The target is farnesoic acid O-methyltransferase-like protein from Diptera, possibly one domain of it.

Target sequence: MATAWISASVHGPYPPHMVPGGHDSDGTQIFVGRAHYAGDLLPAKVLPDKNAAYVAYGGQETLVEQVEVLVQRQLVWDTAVAGQVPLGAIVGGHTSDGEPLYIGRAHHEGSQTVGKVQCSHNCIYIPYGGAEVPVHTYEVLCER

Starting design, a nanobody numbered sequentially along the chain shown: EVQLVESGGGLVQAGGSLRLSCVASGIDVSRSALAWYRQPPGNERDWVATIFKEIIVYADSVKGRFTVSRDNAKNTLYLQMNSLEPEDTATYYCWDFKYDIWGQGTLVTVSS

In silico complex, binder last:
């Protein structure tokens, strides 16, 4: 089944077969999405049960209401560090200057949160607790 | 059960050196993504260094002074700290990525 980005409002409806991305610190399921913000296309944590989605940008965790959610069955999460991405990594977006952003997730304060892997910054950034949080050990979403 | 136990902390004068150890059980240090963090008194935890496979990366504040290594036979991760400064005073933790497990920490105090 091919990778597809499906438009959705955070209030739904959501397509079937959304890619799980982890969980919030309270156990709420996170799904993989992306959203346009401030000229960037950013990987997003999507929380259907909370009618919300968030992106990391400019030091902040920012709420967005319109997203694309990722639908695919044959993806895997591979461990990476220090801004590196494994072979087969999915490009989840880009900065306004054209730097590719990869889809990642990282542990933080009891969560496993979806964010943007930015190679030039040697980290993933995750939206968490109102902030854009850098983490140097993470997983990257890859095609087999 | 995964456990990480740090040791080797103590009181040291500025300019001195210490080596911290993190003994692991329930994981294989040679195959794990592991990190050192530190928490200065009254502050949040700060990332220090990460090791995964042959890749080691350091925070800018410690680059050139701190070195991560491991002894696979002892299943132990090390942090060699040289040219210590009072700003390096903190409780140092090792952390395992796969299981999101922290050690209990070892206190390093650097006096001027």
């Amino acid at each position: 089944m091919a990778t597809a980005w499906i438009s959705a409002s955070v209030h739904g409806p959501y397509p079937p077969h959304m890619v799980p991305g982890g969980h919030d610190s309270d156990g709420t399921q996170i799904f993989v999405g992306r959203a346009h913000y401030a000229g960037d296309l950013l990987p997003a944590k999507v929380l259907p049960d909370k009618n919300a989605a968030y992106v990391a940008y400019g030091g902040q965790e920012t709420l967005v209401e319109q997203v694309e959610v990722l639908v695919q069955r044959q993806l895997v999460w591979d461990t990476a560090v220090a801004g590196q991405v494994p072979l087969g990594a999915i490009v989840g977006g880009h900065t306004s200057d054209g730097e590719p952003l990869y889809i990642g997730r990282a542990h933080h304060e009891g969560s496993q949160t979806v964010g943007k892997v930015q190679c030039s910054h040697n980290c993933i950034y995750i939206p968490y607790g109102g902030a854009e949080v850098p983490v140097h050990t993470y997983e990257v979403l890859c095609e087999r | 059960e995964v456990q990480l136990v740090e040791s080797g902390g103590g009181l040291v004068q500025a300019g001195g050196s210490l080596r911290l150890s993190c003994v692991a059980s329930g994981i294989d240090v040679s195959r794990s993504a592991l990190a050192w963090y530190r928490q200065p008194p009254g502050n949040e935890r700060d990332w220090v260094a990460t090791i995964f496979k042959e890749i080691i990366v350091y925070a800018d504040s410690v680059k050139g002074r701190f070195t991560v290594s491991r002894d696979n036979a002892k299943n132990t991760l090390y942090l060699q700290m040289n040219s210590l400064e009072p700003e390096d005073t903190a409780t140092y933790y090792c952390w395992d990525f796969k299981y999101d497990i922290w050690g209990q920490g070892t206190l390093v105090t650097v006096s001027s």

Structures and binding effects alike are computed here, not measured, so experiments could disagree.

## T50K

What happens when Thr50, in the nanobody's CDR2, is replaced by lysine? Computed binding goes down, so T50K is not carried forward and the starting design remains the best design so far. In that design, Thr50 rests against the target's Val81 and forms a hydrogen bond with the target's Thr137. With Lys50, the model no longer settles on a reliable placement, so no new contacts can be read. A likely reason is that a long, charged side chain is a poor replacement for a small, neutral one beside Val81.

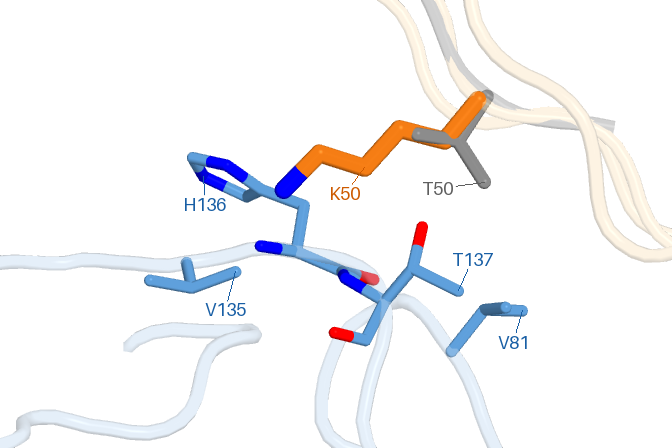
Close-up of T50K laid onto the earlier design's pose, with the old side chain in gray, the new one in orange and the target's Val81, Val135, His136 and Thr137 in blue. In every panel, a dashed line is a polar contact in that particular model; some don't hold up in repeat predictions, and the text doesn't count them.

## V57A

Can position 57, also in CDR2, do with less side chain, going from valine to alanine? The variant ranks higher than the starting design, and V57A is carried forward. Val57 packs against the target's Ala82, while the smaller Ala57 makes only slight contact with it. The contacts therefore do not explain the gain, since the substitution gives up surface rather than adding any. Perhaps a smaller residue simply fits better here, but that is a guess from size alone.

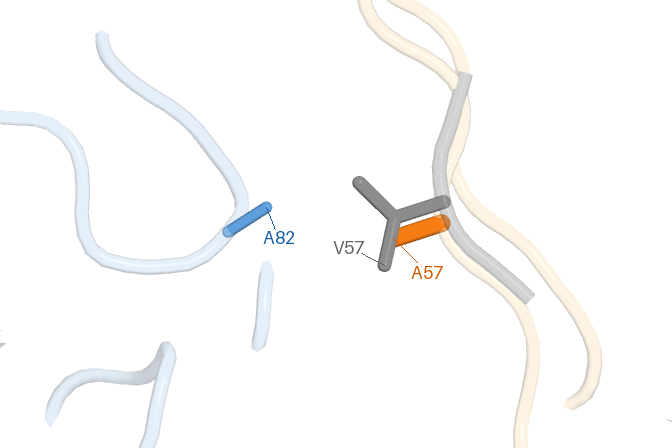
Close-up of V57A beside the target's Ala82.

## F52I

Position 52 in CDR2 holds a large aromatic residue, phenylalanine. Would isoleucine, which is smaller and branched but still greasy, serve as well? Predicted binding is improved, and F52I joins V57A in the best design so far. Phe52 packs on the target's Thr79 and Val81; Ile52 keeps both and adds Ala80 between them. Nearby, the binder's Thr50 now also packs on Thr137 and Ala57 packs on Val81, while the binder's Ile55 lets go of Val81. One reading is that a compact greasy side chain suits this small, partly greasy patch better than a broad ring.

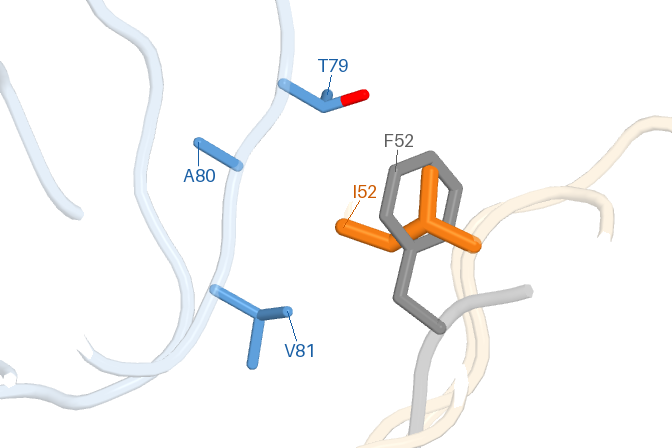
Close-up of F52I beside the target's Thr79, Ala80 and Val81.

## A57V

With Ile52 now in place, does position 57 still prefer alanine, or would valine do better after all? The variant ranks lower, so Ala57 stays. Both residues pack on the target's Val81, and the listed contacts show no difference that would account for the drop. What can be said is that valine is the bulkier of the two, and that alanine is preferred both before and after the change at position 52. That makes a small residue here look like a steady preference of the model.

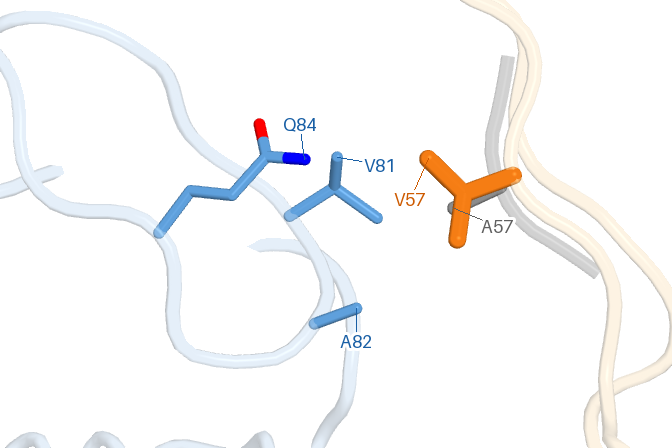
Close-up of A57V beside the target's Val81, Ala82 and Gln84.

## T50I

Lysine at position 50 brought both length and charge. What if the replacement is uncharged and greasy, as in T50I? This variant is strongly disfavored by the calculation, and Thr50 is kept. In the best design so far, Thr50 packs on the target's Val81 and Thr137 and hydrogen-bonds to Thr137. With Ile50, the model cannot place the interface with confidence. Isoleucine could in principle lie against Val81, but its side chain cannot form a hydrogen bond, and that loss probably matters beside Thr137.

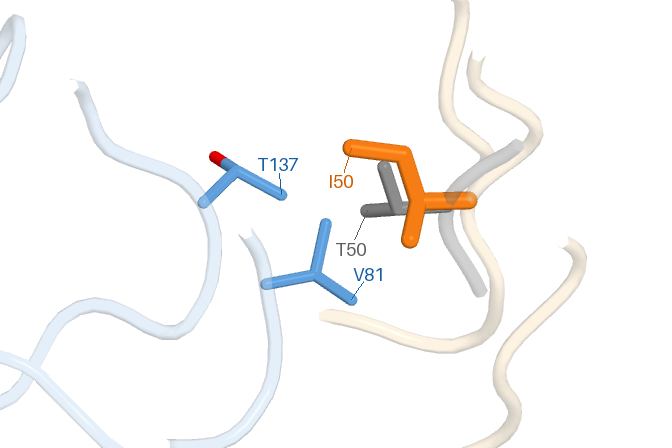
Close-up of T50I beside the target's Val81 and Thr137.

## I52H

Could position 52 accept a polar ring, with histidine in place of isoleucine? By the model, I52H is much less likely to bind, and Ile52 is retained. Ile52 packs on the target's Thr79, Ala80 and Val81; His52 still reaches Thr79 and Val81 but loses Ala80. Around it, the binder's Ile55 picks up Val81 while Ala57 drops it. The change in contacts is modest for so large a fall. Histidine's polarity, poorly matched to Ala80 and Val81, is a plausible part of the reason.

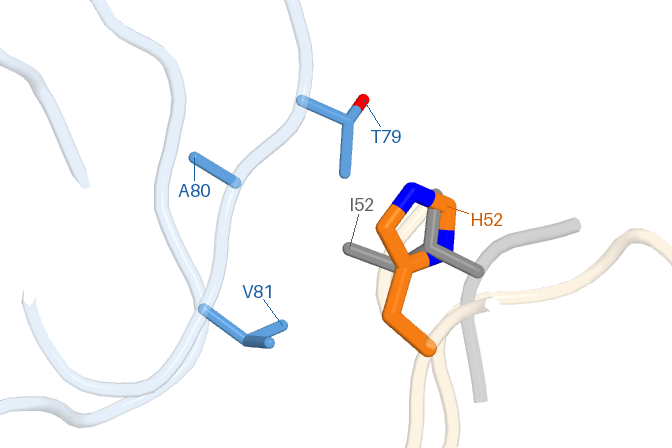
Close-up of I52H beside the target's Thr79, Ala80 and Val81.

## F97V

Phe97 sits in CDR3. Is a smaller, non-aromatic side chain such as valine enough there? Predicted binding is reduced, and Phe97 remains. Phe97 packs on five target residues: Thr79, His107, Thr137, Tyr138 and Glu139. Val97 packs only on Thr137. The hydrogen bond from the binder's backbone at this position to the target's His107 survives, so its loss cannot be the cause. The binder's Ala33 gains a contact with Thr79, which does not make up the difference. The simplest inference is that valine is too small to cover the surface that the aromatic ring covers.

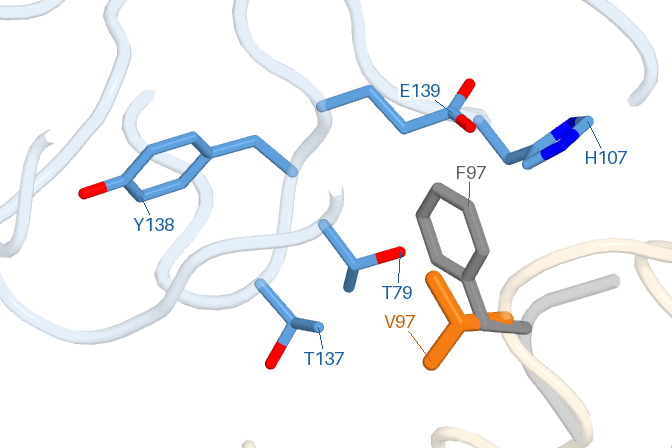
Close-up of F97V beside the target's Thr79, His107, Thr137, Tyr138 and Glu139.

## I56K

What does a greasy-to-charged swap do at position 56, another CDR2 residue? Predicted binding is essentially unchanged, and the best design so far stays as it is. Neither Ile56 nor Lys56 has any lasting contact with the target. That fits the flat result: a side chain that does not meet the target has little direct way to help or harm the interface, even when its charge changes.

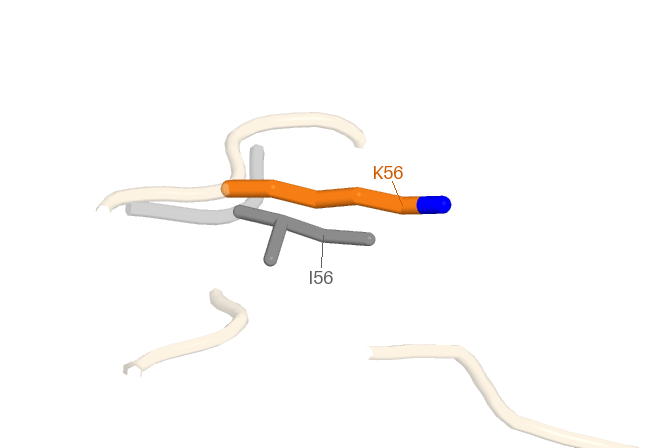
Close-up of I56K, where no target residue lies near enough to be drawn.

## W95Q

Trp95 is a large aromatic residue in CDR3. Can glutamine, which is smaller and polar, stand in for it? The variant ranks far lower, and Trp95 is kept. Trp95 packs on the target's His107 and Thr137. With Gln95, the model gives no dependable arrangement of the two proteins, so there are no replacement contacts to weigh. Glutamine has neither the size nor the aromatic surface of tryptophan, and losing that broad surface is the likeliest explanation.

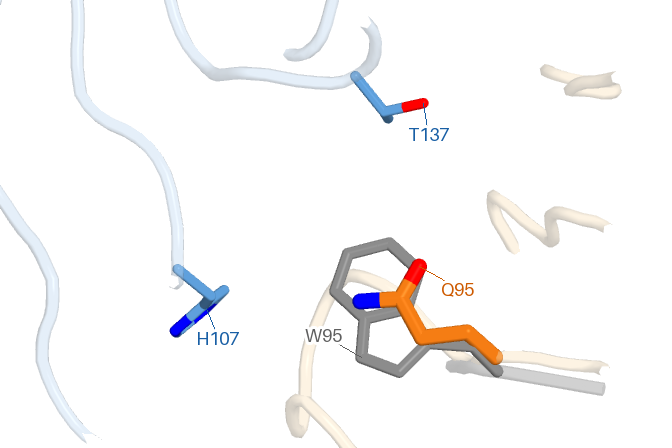
Close-up of W95Q beside the target's His107 and Thr137.

## T50D

Position 50 has now been tried with a positive charge and with a greasy side chain. How does a compact, negatively charged one, aspartate, fare? Computed binding goes down sharply, and Thr50 stays in place. As with the other two replacements, the model loses its grip on how the binder sits, and Thr50's packing on the target's Val81 and Thr137 and its hydrogen bond to Thr137 can no longer be counted on. Aspartate is close to threonine in size, so bulk is an unlikely culprit; a negative charge next to greasy Val81 is a more plausible one.

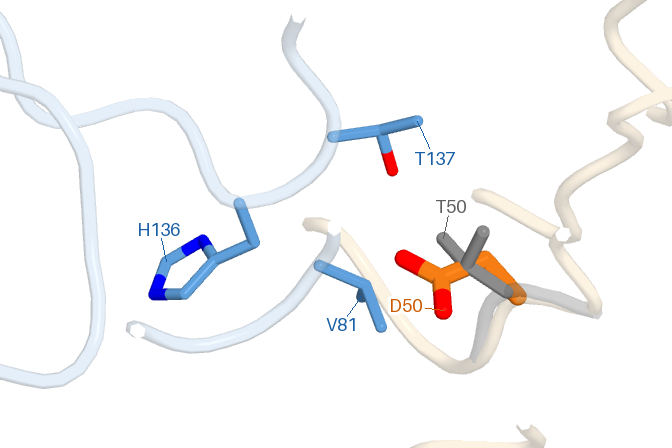
Close-up of T50D laid onto the earlier design's pose, beside the target's Val81, His136 and Thr137.

## F97H

Valine removes the ring at position 97. What if the ring stays but becomes smaller and more polar, as histidine? The variant is favored by the calculation, and F97H is carried forward alongside V57A and F52I. His97 packs on the target's Thr79 and Glu139, giving up Phe97's packing on His107, Thr137 and Tyr138. The backbone hydrogen bond to His107 remains. Fewer contacts alone would not predict a gain. One tentative reason is that histidine, which is polar and can carry a positive charge, suits the neighborhood of acidic Glu139 better than phenylalanine does.

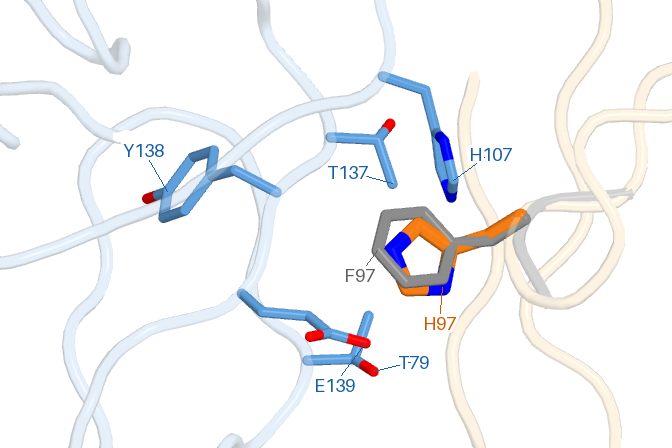
Close-up of F97H beside the target's Thr79, His107, Thr137, Tyr138 and Glu139.

## I52S

Is there room at position 52 for a very small polar residue, serine? The variant ranks far lower, and Ile52 stays. Ile52 packs on the target's Thr79, Ala80 and Val81, but Ser52 holds only Val81. Other binder residues shift: Ile55 now packs on Val81 and Gln84, and His97 on Tyr138, while Ala57 leaves Val81. These gains do not rescue the prediction. Serine is both smaller and more polar than isoleucine, so it probably offers too little greasy surface here.

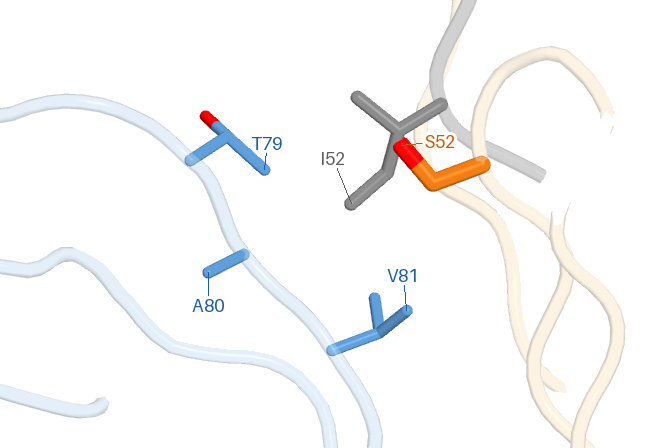
Close-up of I52S beside the target's Thr79, Ala80 and Val81.

## A33H

Ala33, in CDR1, lies at the edge of the contact area. Could a larger histidine there reach more of the target? By the model, A33H is far less likely to bind, and Ala33 is kept. Ala33 only grazes the target's Thr79. With His33, no trustworthy placement emerges, so any new contacts remain unknown. Since histidine is much bulkier than alanine, crowding is a reasonable suspicion, though its polarity could also contribute.

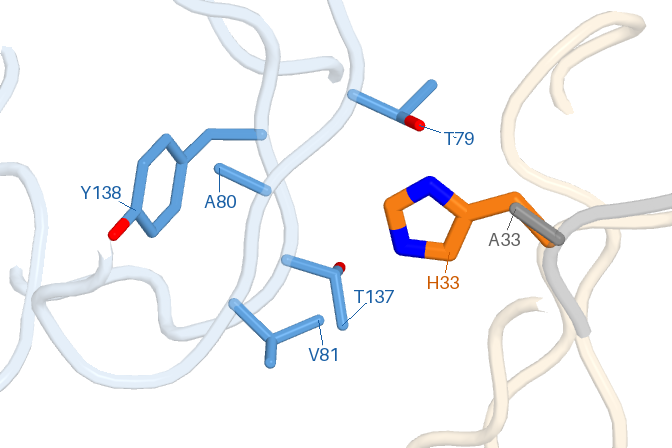
Close-up of A33H beside the target's Thr79, Ala80, Val81, Thr137 and Tyr138.

## A57M

Valine at position 57 adds bulk near the backbone. Does a longer, more flexible greasy chain, methionine, do any better than alanine? Predicted binding is reduced, and Ala57 remains. Ala57 packs on the target's Val81; Met57 keeps that contact and adds Ala82. The extra contact brings no predicted benefit, and nothing in the contacts explains the drop. As with valine, the added size itself may be what the position tolerates poorly.

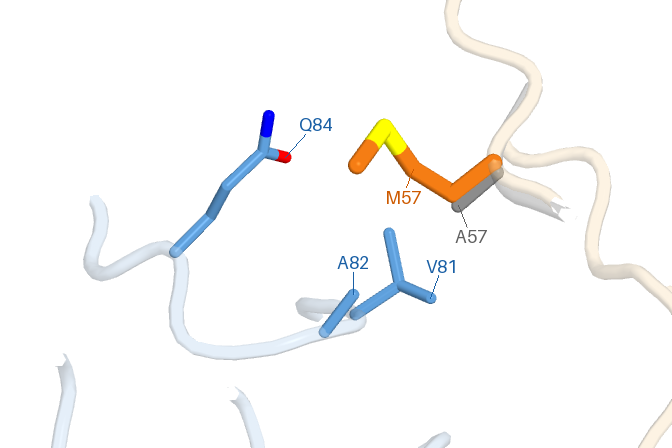
Close-up of A57M beside the target's Val81, Ala82 and Gln84.

## I52V

Polar residues have been tried at position 52. What about valine, a close relative of isoleucine that is slightly shorter? The variant ranks about level with the best design so far, so Ile52 is kept. Val52 packs on the target's Thr79 but no longer on Ala80 or Val81. Meanwhile, the binder's Lys53 forms a salt bridge with the target's Asp78, which may offset the lost packing. Valine is also still greasy and branched, in keeping with what the position seems to accept.

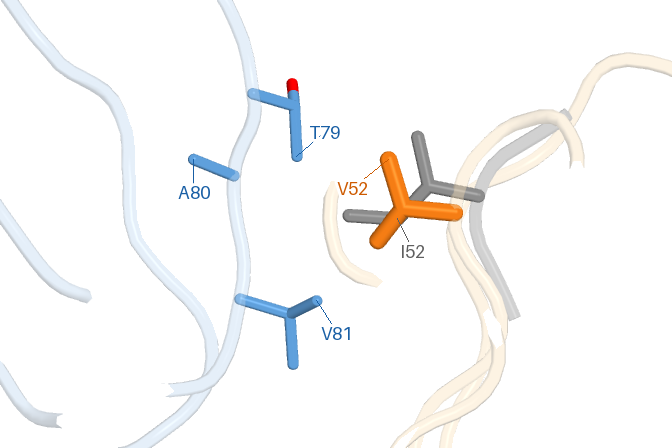
Close-up of I52V beside the target's Thr79, Ala80 and Val81.

## What this target wants from a binder

The overall best design carries F52I, V57A and F97H, and it ranks far higher than the starting design.

Final design: EVQLVESGGGLVQAGGSLRLSCVASGIDVSRSALAWYRQPPGNERDWVATIIKEIIAYADSVKGRFTVSRDNAKNTLYLQMNSLEPEDTATYYCWDHKYDIWGQGTLVTVSS

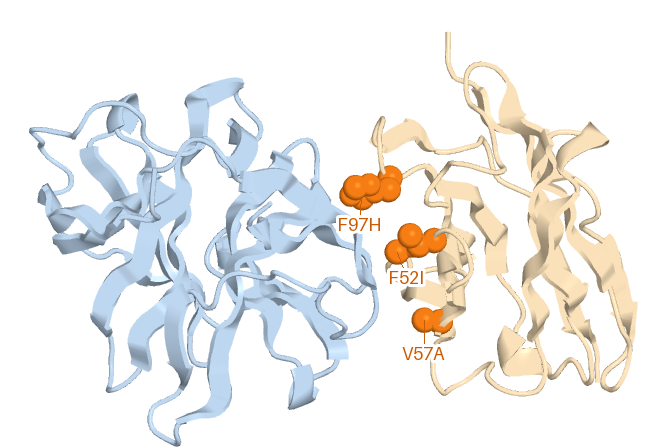
The whole final complex, with the target in pale blue, the binder in pale orange and the substituted side chains as orange spheres.

The predictions favor a binder that lays CDR2 along the target's Thr79 to Val81 and sets CDR3 against His107, Thr137 and Glu139. Position 50 calls for threonine: it is small, neutral and able to hydrogen-bond to Thr137, and lysine, isoleucine and aspartate all rank lower. Position 52 calls for a compact, branched, greasy side chain. Isoleucine and valine rank about level, phenylalanine ranks lower than isoleucine, and the polar histidine and serine fall far behind.

Position 57 favors alanine over valine and methionine, even where the larger residues keep or add contacts. At position 97 an aromatic ring is preferred, histidine over phenylalanine, with valine behind phenylalanine; why histidine leads is uncertain. Tryptophan at 95 is worth keeping, although glutamine is the only alternative tried. Ala33 is likewise best left small, on the evidence of histidine alone. Position 56 seems free to vary, at least between isoleucine and lysine.

Trp47, which packs on the target's His136, and Asp100, which packs on His107, also belong to the final interface, but neither has been varied, so their importance is untested. The broader caution is that counting contacts is not enough: two of the favored substitutions, V57A and F97H, reduce the packing at their own positions. What to avoid, by these predictions, is charge at position 50, polarity at position 52 and added bulk at positions 33 and 57.